# Mutating a nanobody against the exodeoxyribonuclease 7 small subunit

The target was the small subunit of exodeoxyribonuclease 7 from Chloroflexota, possibly a single domain of it.

Target sequence: MEALSFEEAFAKLEATVAALKDGQVSLEQALSSYQEGVTLVQYCNELLQKAELTVQQLQVDSEGTLSLQSLDL

The binder was a 116-residue nanobody.

Starting sequence: QVQLQESGGGLVQAGGSLRLSCAASGNVNINYIFGWYRQAPGKEREFVAGILLSFASYADSVKGRFTISRDNAKNTVYLQMNSLKPEDTAVYYCAARYIGDDYLYWGQGTQVTVSS

Computed backbone of the complex, before any changes:
């Protein structure tokens, strides 16, 4: 179950960071934006981990009997 | 830890509308992804819509007709279903998972029946 693509989530994270750097927000807005930013970072990390696992599975399938290896992303 | 209760299902004529609700209780926070799935008789359960924060995604078969939304104050997720078709007939399930965790919490399901 996924709500956003990686590209969509990363774009939202960049917008959140830009808003925080602007310094024109109230403390409440800054804390809310920070919390959403943390959620978006966690979500992006999940998608990256899933992509890494998919690459590892493809490498195992192509190699047959060889051990699992991570590929550089 | 998380309990989900669906409501709002029923019988409706084709072209009609229904709004499903999913009340969430337990240790729910902004790091939960919520979604709706459906299962027609003799078919596998399929994804309908998902929401993280305020961002939503939809299965192609429901885009433009269904809208998922979330009310954090009420810990409730909604599925507004418009322009209903007989092929939308199914049991609709609310689901939730924590980001980074594969475990899915499921509700009991609510029946939606669309008559022609």
């Amino acid at each position: 179950m996924e709500a956003l693509s990686f590209e969509e989530a990363f774009a939202k994270l960049e917008a959140t960071v830009a808003a925080l750097k602007d310094g024109q927000v109230s403390l409440e807005q800054a804390l809310s934006s920070y919390q959403e930013g943390v959620t978006l970072v966690q979500y992006c990390n999940e998608l990256l981990q899933k992509a890494e696992l998919t690459v590892q599975q493809l490498q195992v399938d192509s190699e047959g009997t060889l051990s699992l290896q991570s590929l550089d992303l | 830890q998380v309990q989900l209760q669906e409501s709002g299902g029923g019988l409706v004529q084709a072209g009609g509308s229904l709004r499903l609700s999913c009340a969430a209780s337990g240790n729910v926070n902004i790091n939960y992804i919520f979604g709706w799935y459906r299962q027609a008789p003799g078919k596998e359960r399929e994804f309908v819509a998902g929401i993280l924060l305020s961002f939503a995604s939809y299965a192609d078969s429901v885009k433009g007709r269904f809208t998922i939304s979330r009310d954090n104050a009420k810990n409730t997720v909604y599925l507004q279903m418009n322009s209903l078709k007989p092929e939308d007939t199914a049991v609709y399930y609310c689901a939730a998972r924590y980001i980074g965790d594969d475990y899915l919490y499921w509700g009991q399901g609510t029946q939606v029946t669309v008559s022609s």

Both chains are numbered sequentially, without an antibody numbering scheme. The target site combined an N-terminal loop (M1, E2, A3, L4) with helical residues K12, Q35, E36, T39, L40, Q42, Y43, E46 and K50.

All structures and binding outcomes here were computed, not measured. Each variant was made from, and compared with, the best design so far, called the baseline. Mutated residues always belong to the binder, and the partners they touch to the target.

## G35→L + R97→Y + G100→D

In CDR1, G35 grazed M1. In CDR3, R97 lay against M1, hydrogen-bonded to its backbone and formed a salt bridge with E46, despite sitting near the positive K50. The backbone of G100 hydrogen-bonded to E46.

For this variant, predicted binding was far lower, and no reliable complex emerged. Losing the salt bridge while adding an acid near E46 may have hurt, but the mutations' effects could not be separated.

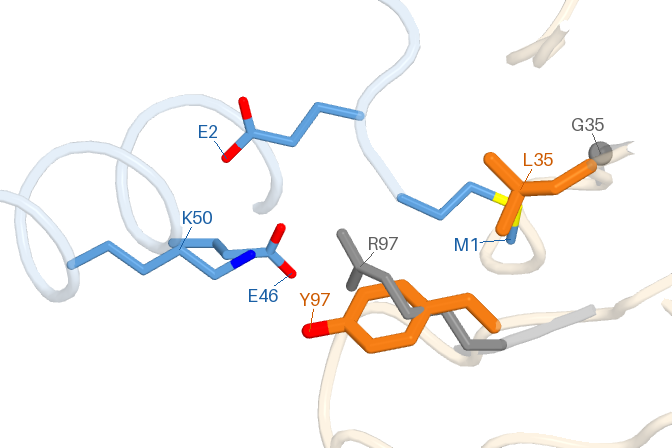
R97→Y and G35→L overlaid on the baseline pose near M1, E46 and K50, with old side chains gray, new ones orange and target residues blue. Here and below, any dashes link polar atoms that lie close in one sampled model; the text counts only contacts that most of the models share.

## I30→L + F55→I + R97→N

I30 in CDR1 rested on Q35, F55 in CDR2 covered L4 and K12, and R97 linked M1 to E46.

The model said these mutations greatly weakened the interface, and it could not place the binder with confidence. Asparagine lacks arginine's reach and charge, and isoleucine offers less surface than an aromatic ring, so either may have contributed.

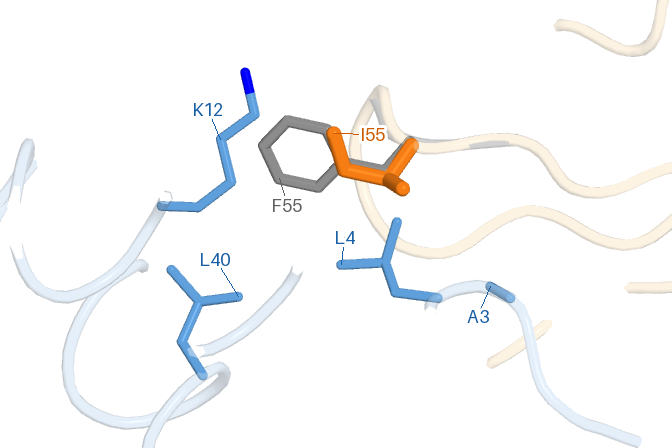
F55→I overlaid on the baseline pose near target L4, K12 and L40.

## G50→S

G50 in CDR2 made only glancing contact with A3.

Carrying serine, the binder was predicted to bind better than the baseline. S50 hydrogen-bonded to the backbone of E2, suggesting that a small polar side chain helped secure the target's loop. This variant became the baseline.

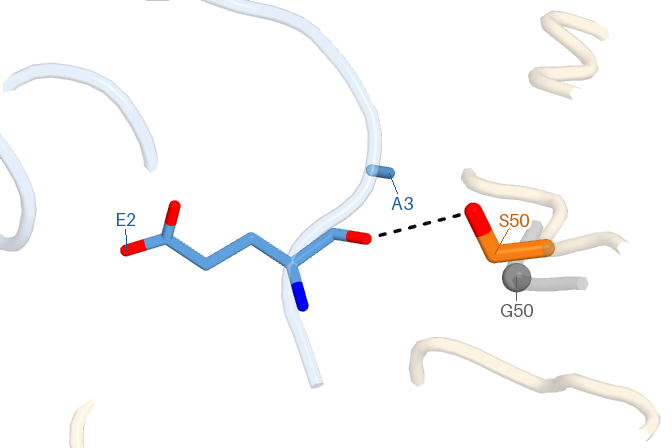
G50→S beside target E2 and A3.

## I30→S + F55→Y + S57→D

I30 touched Q35, and F55 now lay across L4, K12 and L40. S57 in CDR2 hydrogen-bonded to the backbone of A3.

Predicted binding held about steady, and the baseline stayed. S30 hydrogen-bonded to T39, and Y55 to E36 while still covering L4 and K12. D57 touched A3 without the backbone bond. Gains and losses may have cancelled.

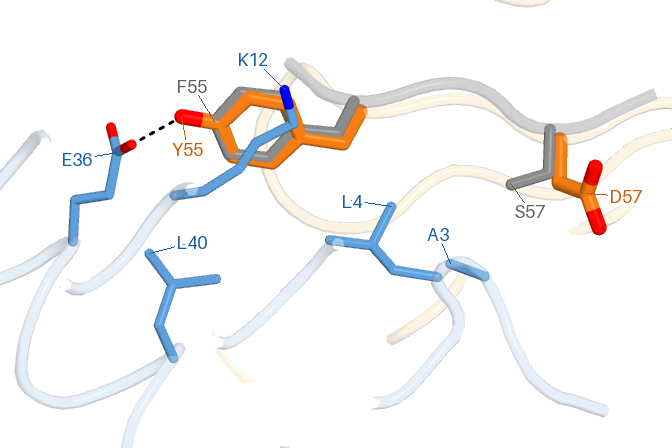
F55→Y and S57→D near target A3, L4, K12 and E36.

## N31→T + A95→Y + L104→A

N31 in CDR1 hydrogen-bonded to T39. In CDR3, A95 brushed M1 and L104 packed against it.

The modelled interface became much weaker. T31 touched T39 without a hydrogen bond, Y95 still only brushed M1, and A104 had no lasting contact. Binder I33 also lost its packing on M1, and R97 its backbone bond there. A looser grip on this methionine probably contributed.

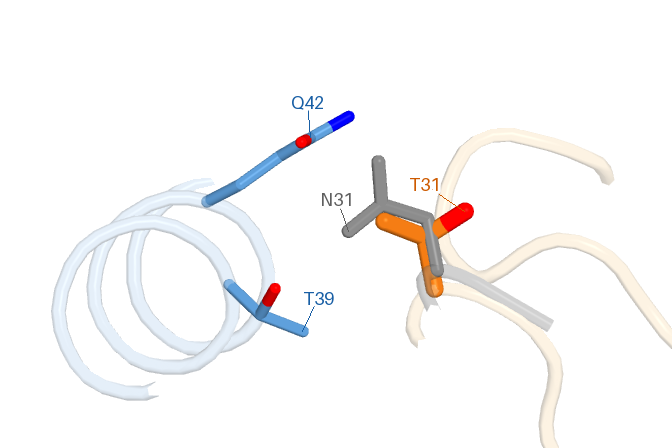
N31→T beside target T39 and Q42.

## L53→Y + R97→P + I99→T

L53 in CDR2 sat against E36, T39 and L40. R97 held M1 and E46, and I99 in CDR3 rested on Q42 and Y43.

This binder was expected to bind far worse than the baseline, and its placement was uncertain. Proline cannot form the salt bridge and restricts the backbone, though altered packing at either other position could also have mattered.

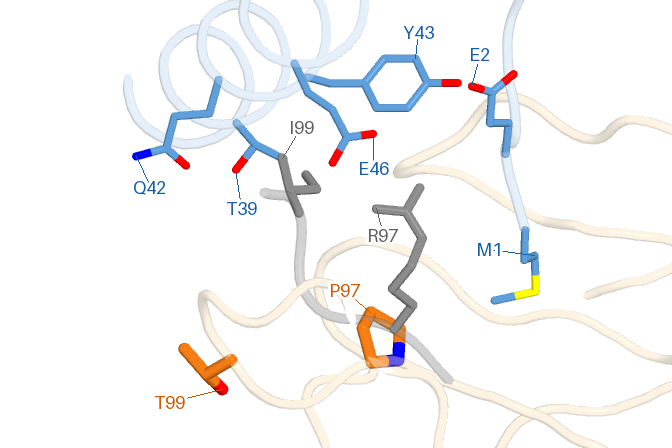
R97→P and I99→T overlaid on the baseline pose near target M1, Q42, Y43 and E46.

## I30→R + F55→Y + Y103→E

I30 contacted Q35, and F55 contacted L4, K12 and L40. Y103 in CDR3 had no persistent partner.

For this combination, predicted binding was higher. R30 hydrogen-bonded to Q35 and lay along Q35 and T39. Y55 kept L4 and K12 but left L40, while E103 stayed off the target. The added bond may have helped, although no mutation was isolated. All three entered the baseline.

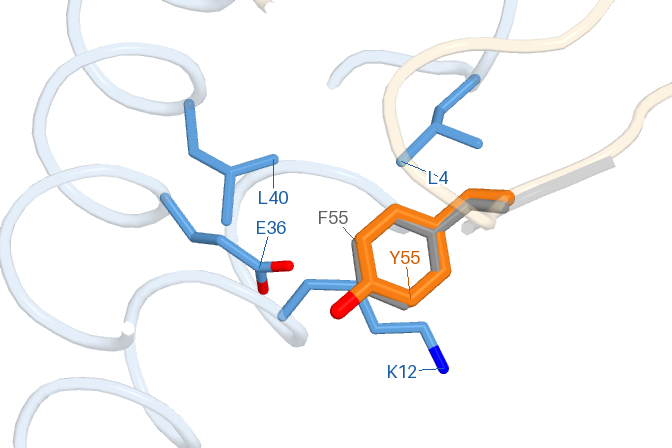
F55→Y among target L4, K12, E36 and L40.

## R30→I + S50→G + Y55→F

These mutations restored three starting residues. R30 had engaged Q35 and T39, S50 had touched M1 and bonded to the E2 backbone, and Y55 had covered L4 and K12.

The model said the interface weakened sharply. I30 retained only packing on Q35, G50 merely grazed A3, and F55 regained L40. Losing the serine's bond plausibly explained part of the drop, since S50 had helped on its own.

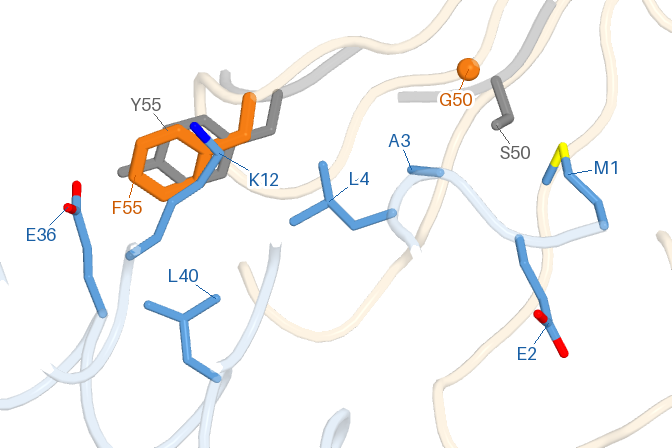
Y55→F and S50→G near target E2, A3, L4 and K12.

## Y55→S + S57→T + I99→T

Y55 lay on L4 and K12, S57 bonded to the A3 backbone, and I99 spanned Q42, Y43 and E46.

With these mutations, the binder was predicted to bind worse than the baseline. S55 touched L4 and hydrogen-bonded to K12, and T57 kept the backbone bond, but T99 scarcely reached its partners. The new polar contact apparently could not make up for reduced packing.

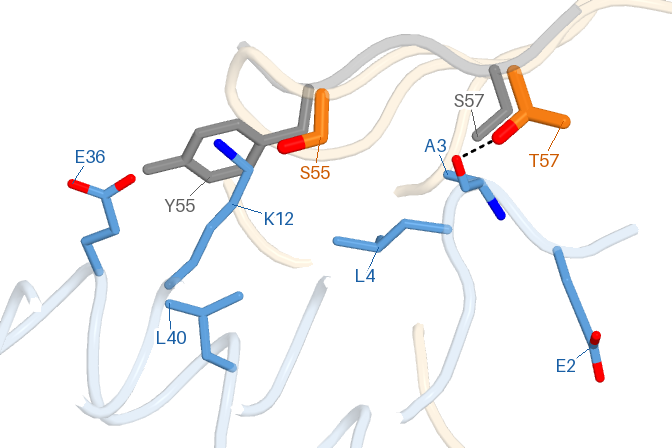
Y55→S and S57→T near target A3, L4 and K12.

## R30→Y + Y55→I + I99→P

R30 engaged Q35 and T39, Y55 covered L4 and K12, and I99 lay against Q42, Y43 and E46.

Computed binding fell steeply, with no dependable binding arrangement. Three contact points changed at once, so the cause was unclear, though proline may have distorted CDR3.

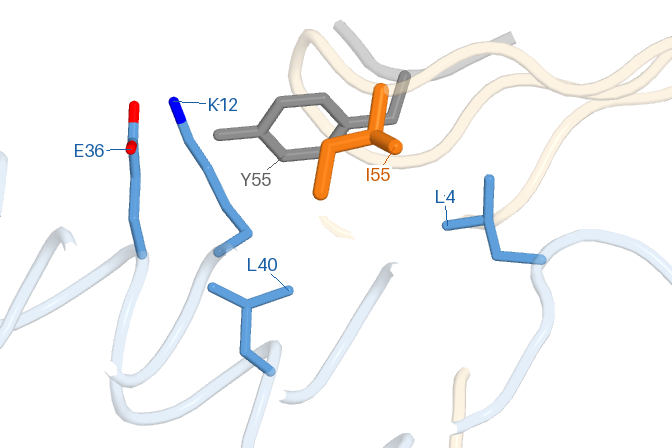
Y55→I overlaid on the baseline pose near target L4 and K12.

## R30→I + A56→P + Y98→I

R30 hydrogen-bonded to Q35 and also touched T39. A56 in CDR2 had no regular contact, and Y98 in CDR3 skimmed E46.

The model said these mutations strengthened the interface. I30 packed against Q35 and E36, P56 grazed L4, and I98 still skimmed E46. Binder L52 and S57 gained packing on A3, while D102 came near the like-charged E46. Proline may have steadied CDR2, but the contacts did not single out a cause. Arginine at 30 was evidently dispensable, and this variant became the baseline.

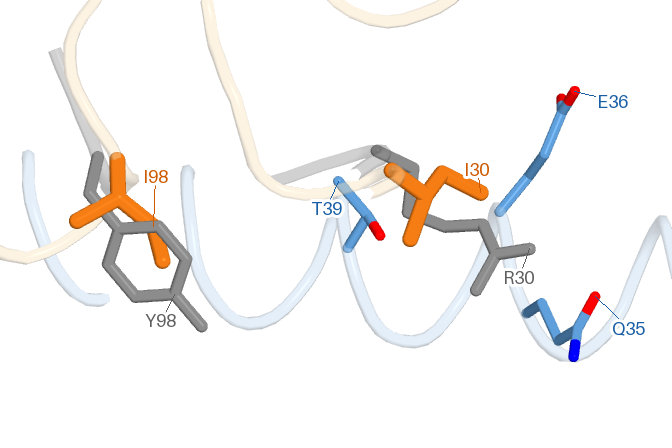
R30→I and Y98→I, with target Q35, E36 and T39.

## I99→E

I99 presented a branched, nonpolar side chain to Q42, Y43 and E46.

Carrying glutamate, the binder was predicted to bind far worse than the baseline. E99 kept only Q42. CDR1 contacts also shifted: binder Y32 met T39, Y43 and E46, while I30 lost Q35 and N31 lost hydrogen bonds to T39 and Q42. A charged group probably suited this packing site poorly.

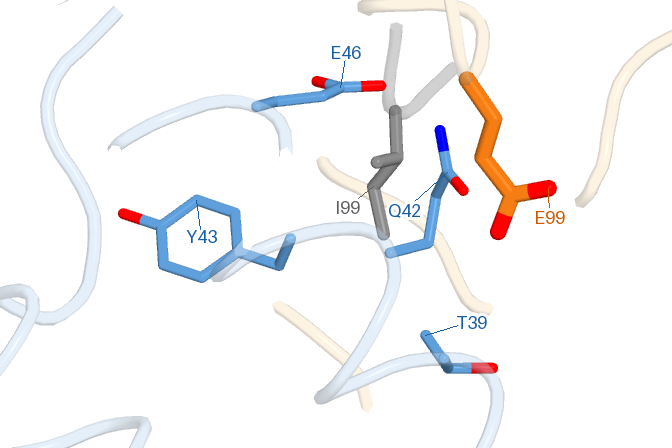
I99→E beside target Q42, Y43 and E46.

## Y55→G + A96→L + D102→E

Y55 rested on L4 and K12. In CDR3, A96 lightly touched M1, and D102 formed a salt bridge with K50 while lying near E46.

Predicted binding was much lower, and the model found no convincing complex. Glycine removed the aromatic surface, and leucine may have crowded M1, but neither was tested alone.

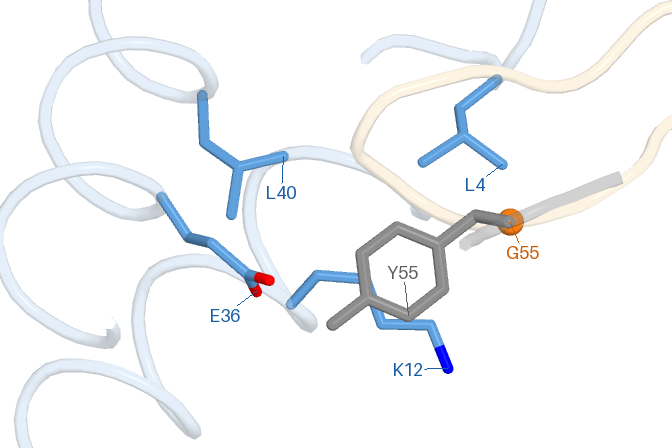
Y55→G overlaid on the baseline pose near target L4 and K12.

## I99→K

Here a positive side chain replaced the isoleucine lying against Q42, Y43 and the acidic E46.

The modelled interface weakened greatly. K99 only grazed T39 and E46, forming no salt bridge. Again binder Y32 gained contacts while I30 and N31 lost theirs. Since both charges fared badly, this position probably needed nonpolar packing.

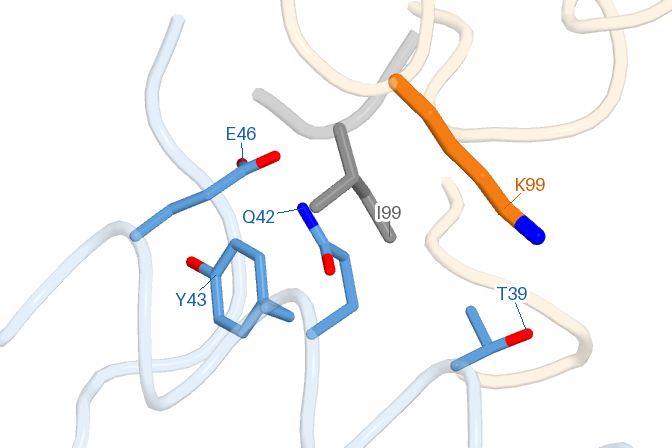
I99→K beside target T39, Q42, Y43 and E46.

## Y55→L + A96→T + R97→W

Y55 covered L4 and K12, A96 brushed M1, and R97 joined M1 to E46.

This binder was expected to bind far worse than the baseline and could not be docked reliably. Tryptophan offers bulk but no charge for E46, one possible cause among the three changes.

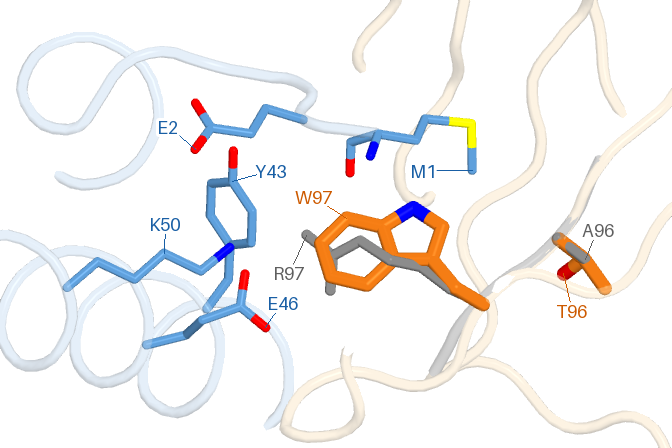
R97→W and A96→T overlaid on the baseline pose near target M1 and E46.

## R97→G

This mutation alone removed the side chain that lay along M1 and paired with E46.

Predicted binding was lower. G97 hardly touched M1, and the salt bridge was gone. Binder L52 lost its packing on A3 and S57 its backbone bond there, although I33 gained A3 and F47 gained E2. Arginine therefore seemed to help position the target's loop as well as supply charge.

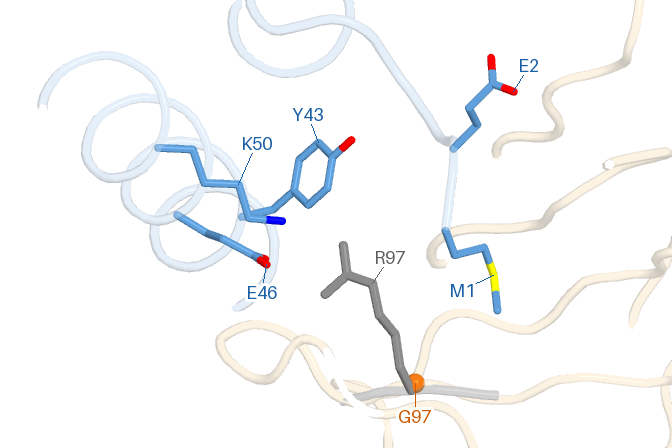
R97→G near target M1, E46 and K50.

## I33→L

I33 in CDR1 touched both M1 and Y43.

The model said leucine weakened the interface. L33 contacted M1 and A3 but lost Y43. Binder Y32 gained Q42 and Y43, and Y37 bonded to the M1 backbone, yet I30 lost Q35 and N31 its hydrogen bonds. The two side chains are isomers, so branching shape probably mattered.

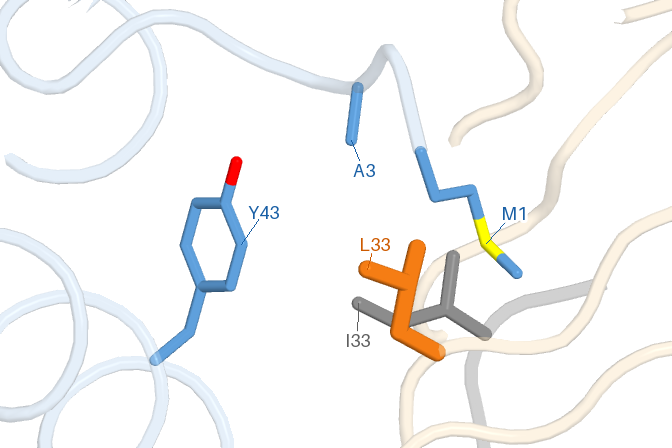
I33→L among target M1, A3 and Y43.

## P56→Y + S57→Y + I99→H

P56 grazed L4, S57 touched A3 and bonded to its backbone, and I99 contacted Q42, Y43 and E46.

Carrying these mutations, the binder was predicted to bind far worse than the baseline, with no trustworthy placement. Two large rings may have crowded the target's loop, while histidine made position 99 more polar.

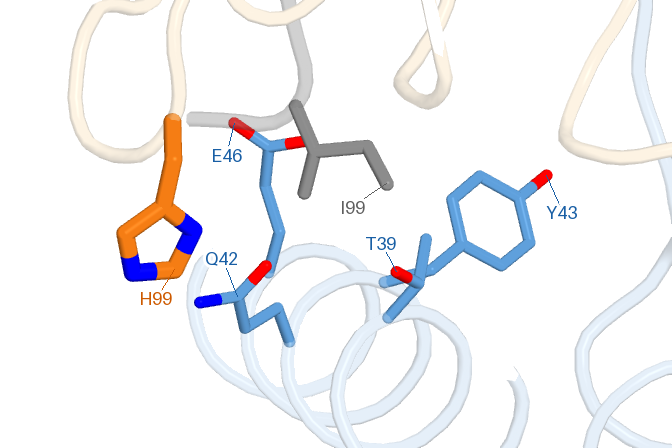
I99→H overlaid on the baseline pose near target Q42, Y43 and E46.

## L52→F + Y55→R + I99→S

L52 in CDR2 bridged A3 and Y43, Y55 lay on L4 and K12, and I99 covered Q42, Y43 and E46.

Computed binding was far lower, and the complex remained unresolved. Arginine near K12 could have been repelled, and serine offered little packing surface, but individual effects were unknown.

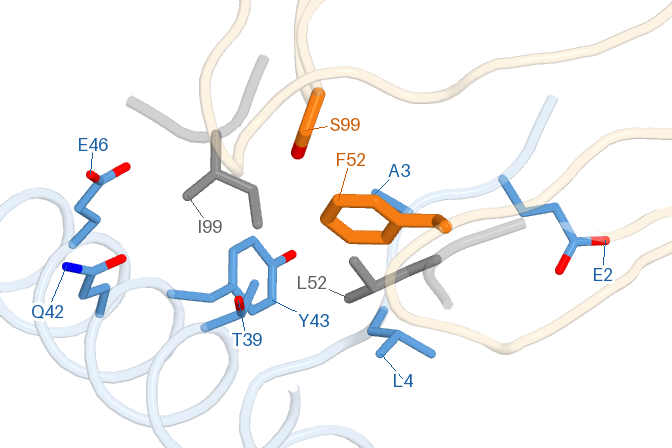
L52→F and I99→S overlaid on the baseline pose near target A3, Q42 and Y43.

## The resulting design

The best design came from R30→I + A56→P + Y98→I. Relative to the start, it carried G50→S + F55→Y + A56→P + Y98→I + Y103→E. It was predicted to bind far better, with a confidently modelled interface.

Final sequence: QVQLQESGGGLVQAGGSLRLSCAASGNVNINYIFGWYRQAPGKEREFVASILLSYPSYADSVKGRFTISRDNAKNTVYLQMNSLKPEDTAVYYCAARIIGDDELYWGQGTQVTVSS

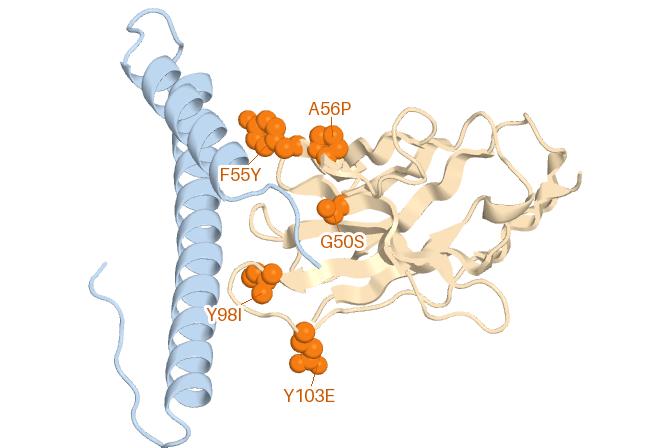
The final complex, with the target pale blue, the binder pale orange and side chains differing from the start as orange spheres.

## What this target wants

The predictions favored a binder that held the target's N-terminal loop and helical surface together. Binder I33, Y37, S50, R97 and L104 surrounded M1, while the small hydroxyl-bearing S50 and S57 bonded to the backbone of E2 and A3. Along the helices, binder I30, L52, L53 and I99 supplied aliphatic packing, N31 bonded to T39 and Q42, and D102 paired with K50.

Single mutations gave the clearest preferences: serine at 50, isoleucine at 33 and 99, and arginine at 97 to reach both M1 and E46. Combined mutations suggested keeping an aromatic ring at 55 against L4 and K12, whereas position 30 was more tolerant.

The predictions argued against charge at 99, against removing the arginine at 97, and against assuming that leucine can stand in for isoleucine at 33.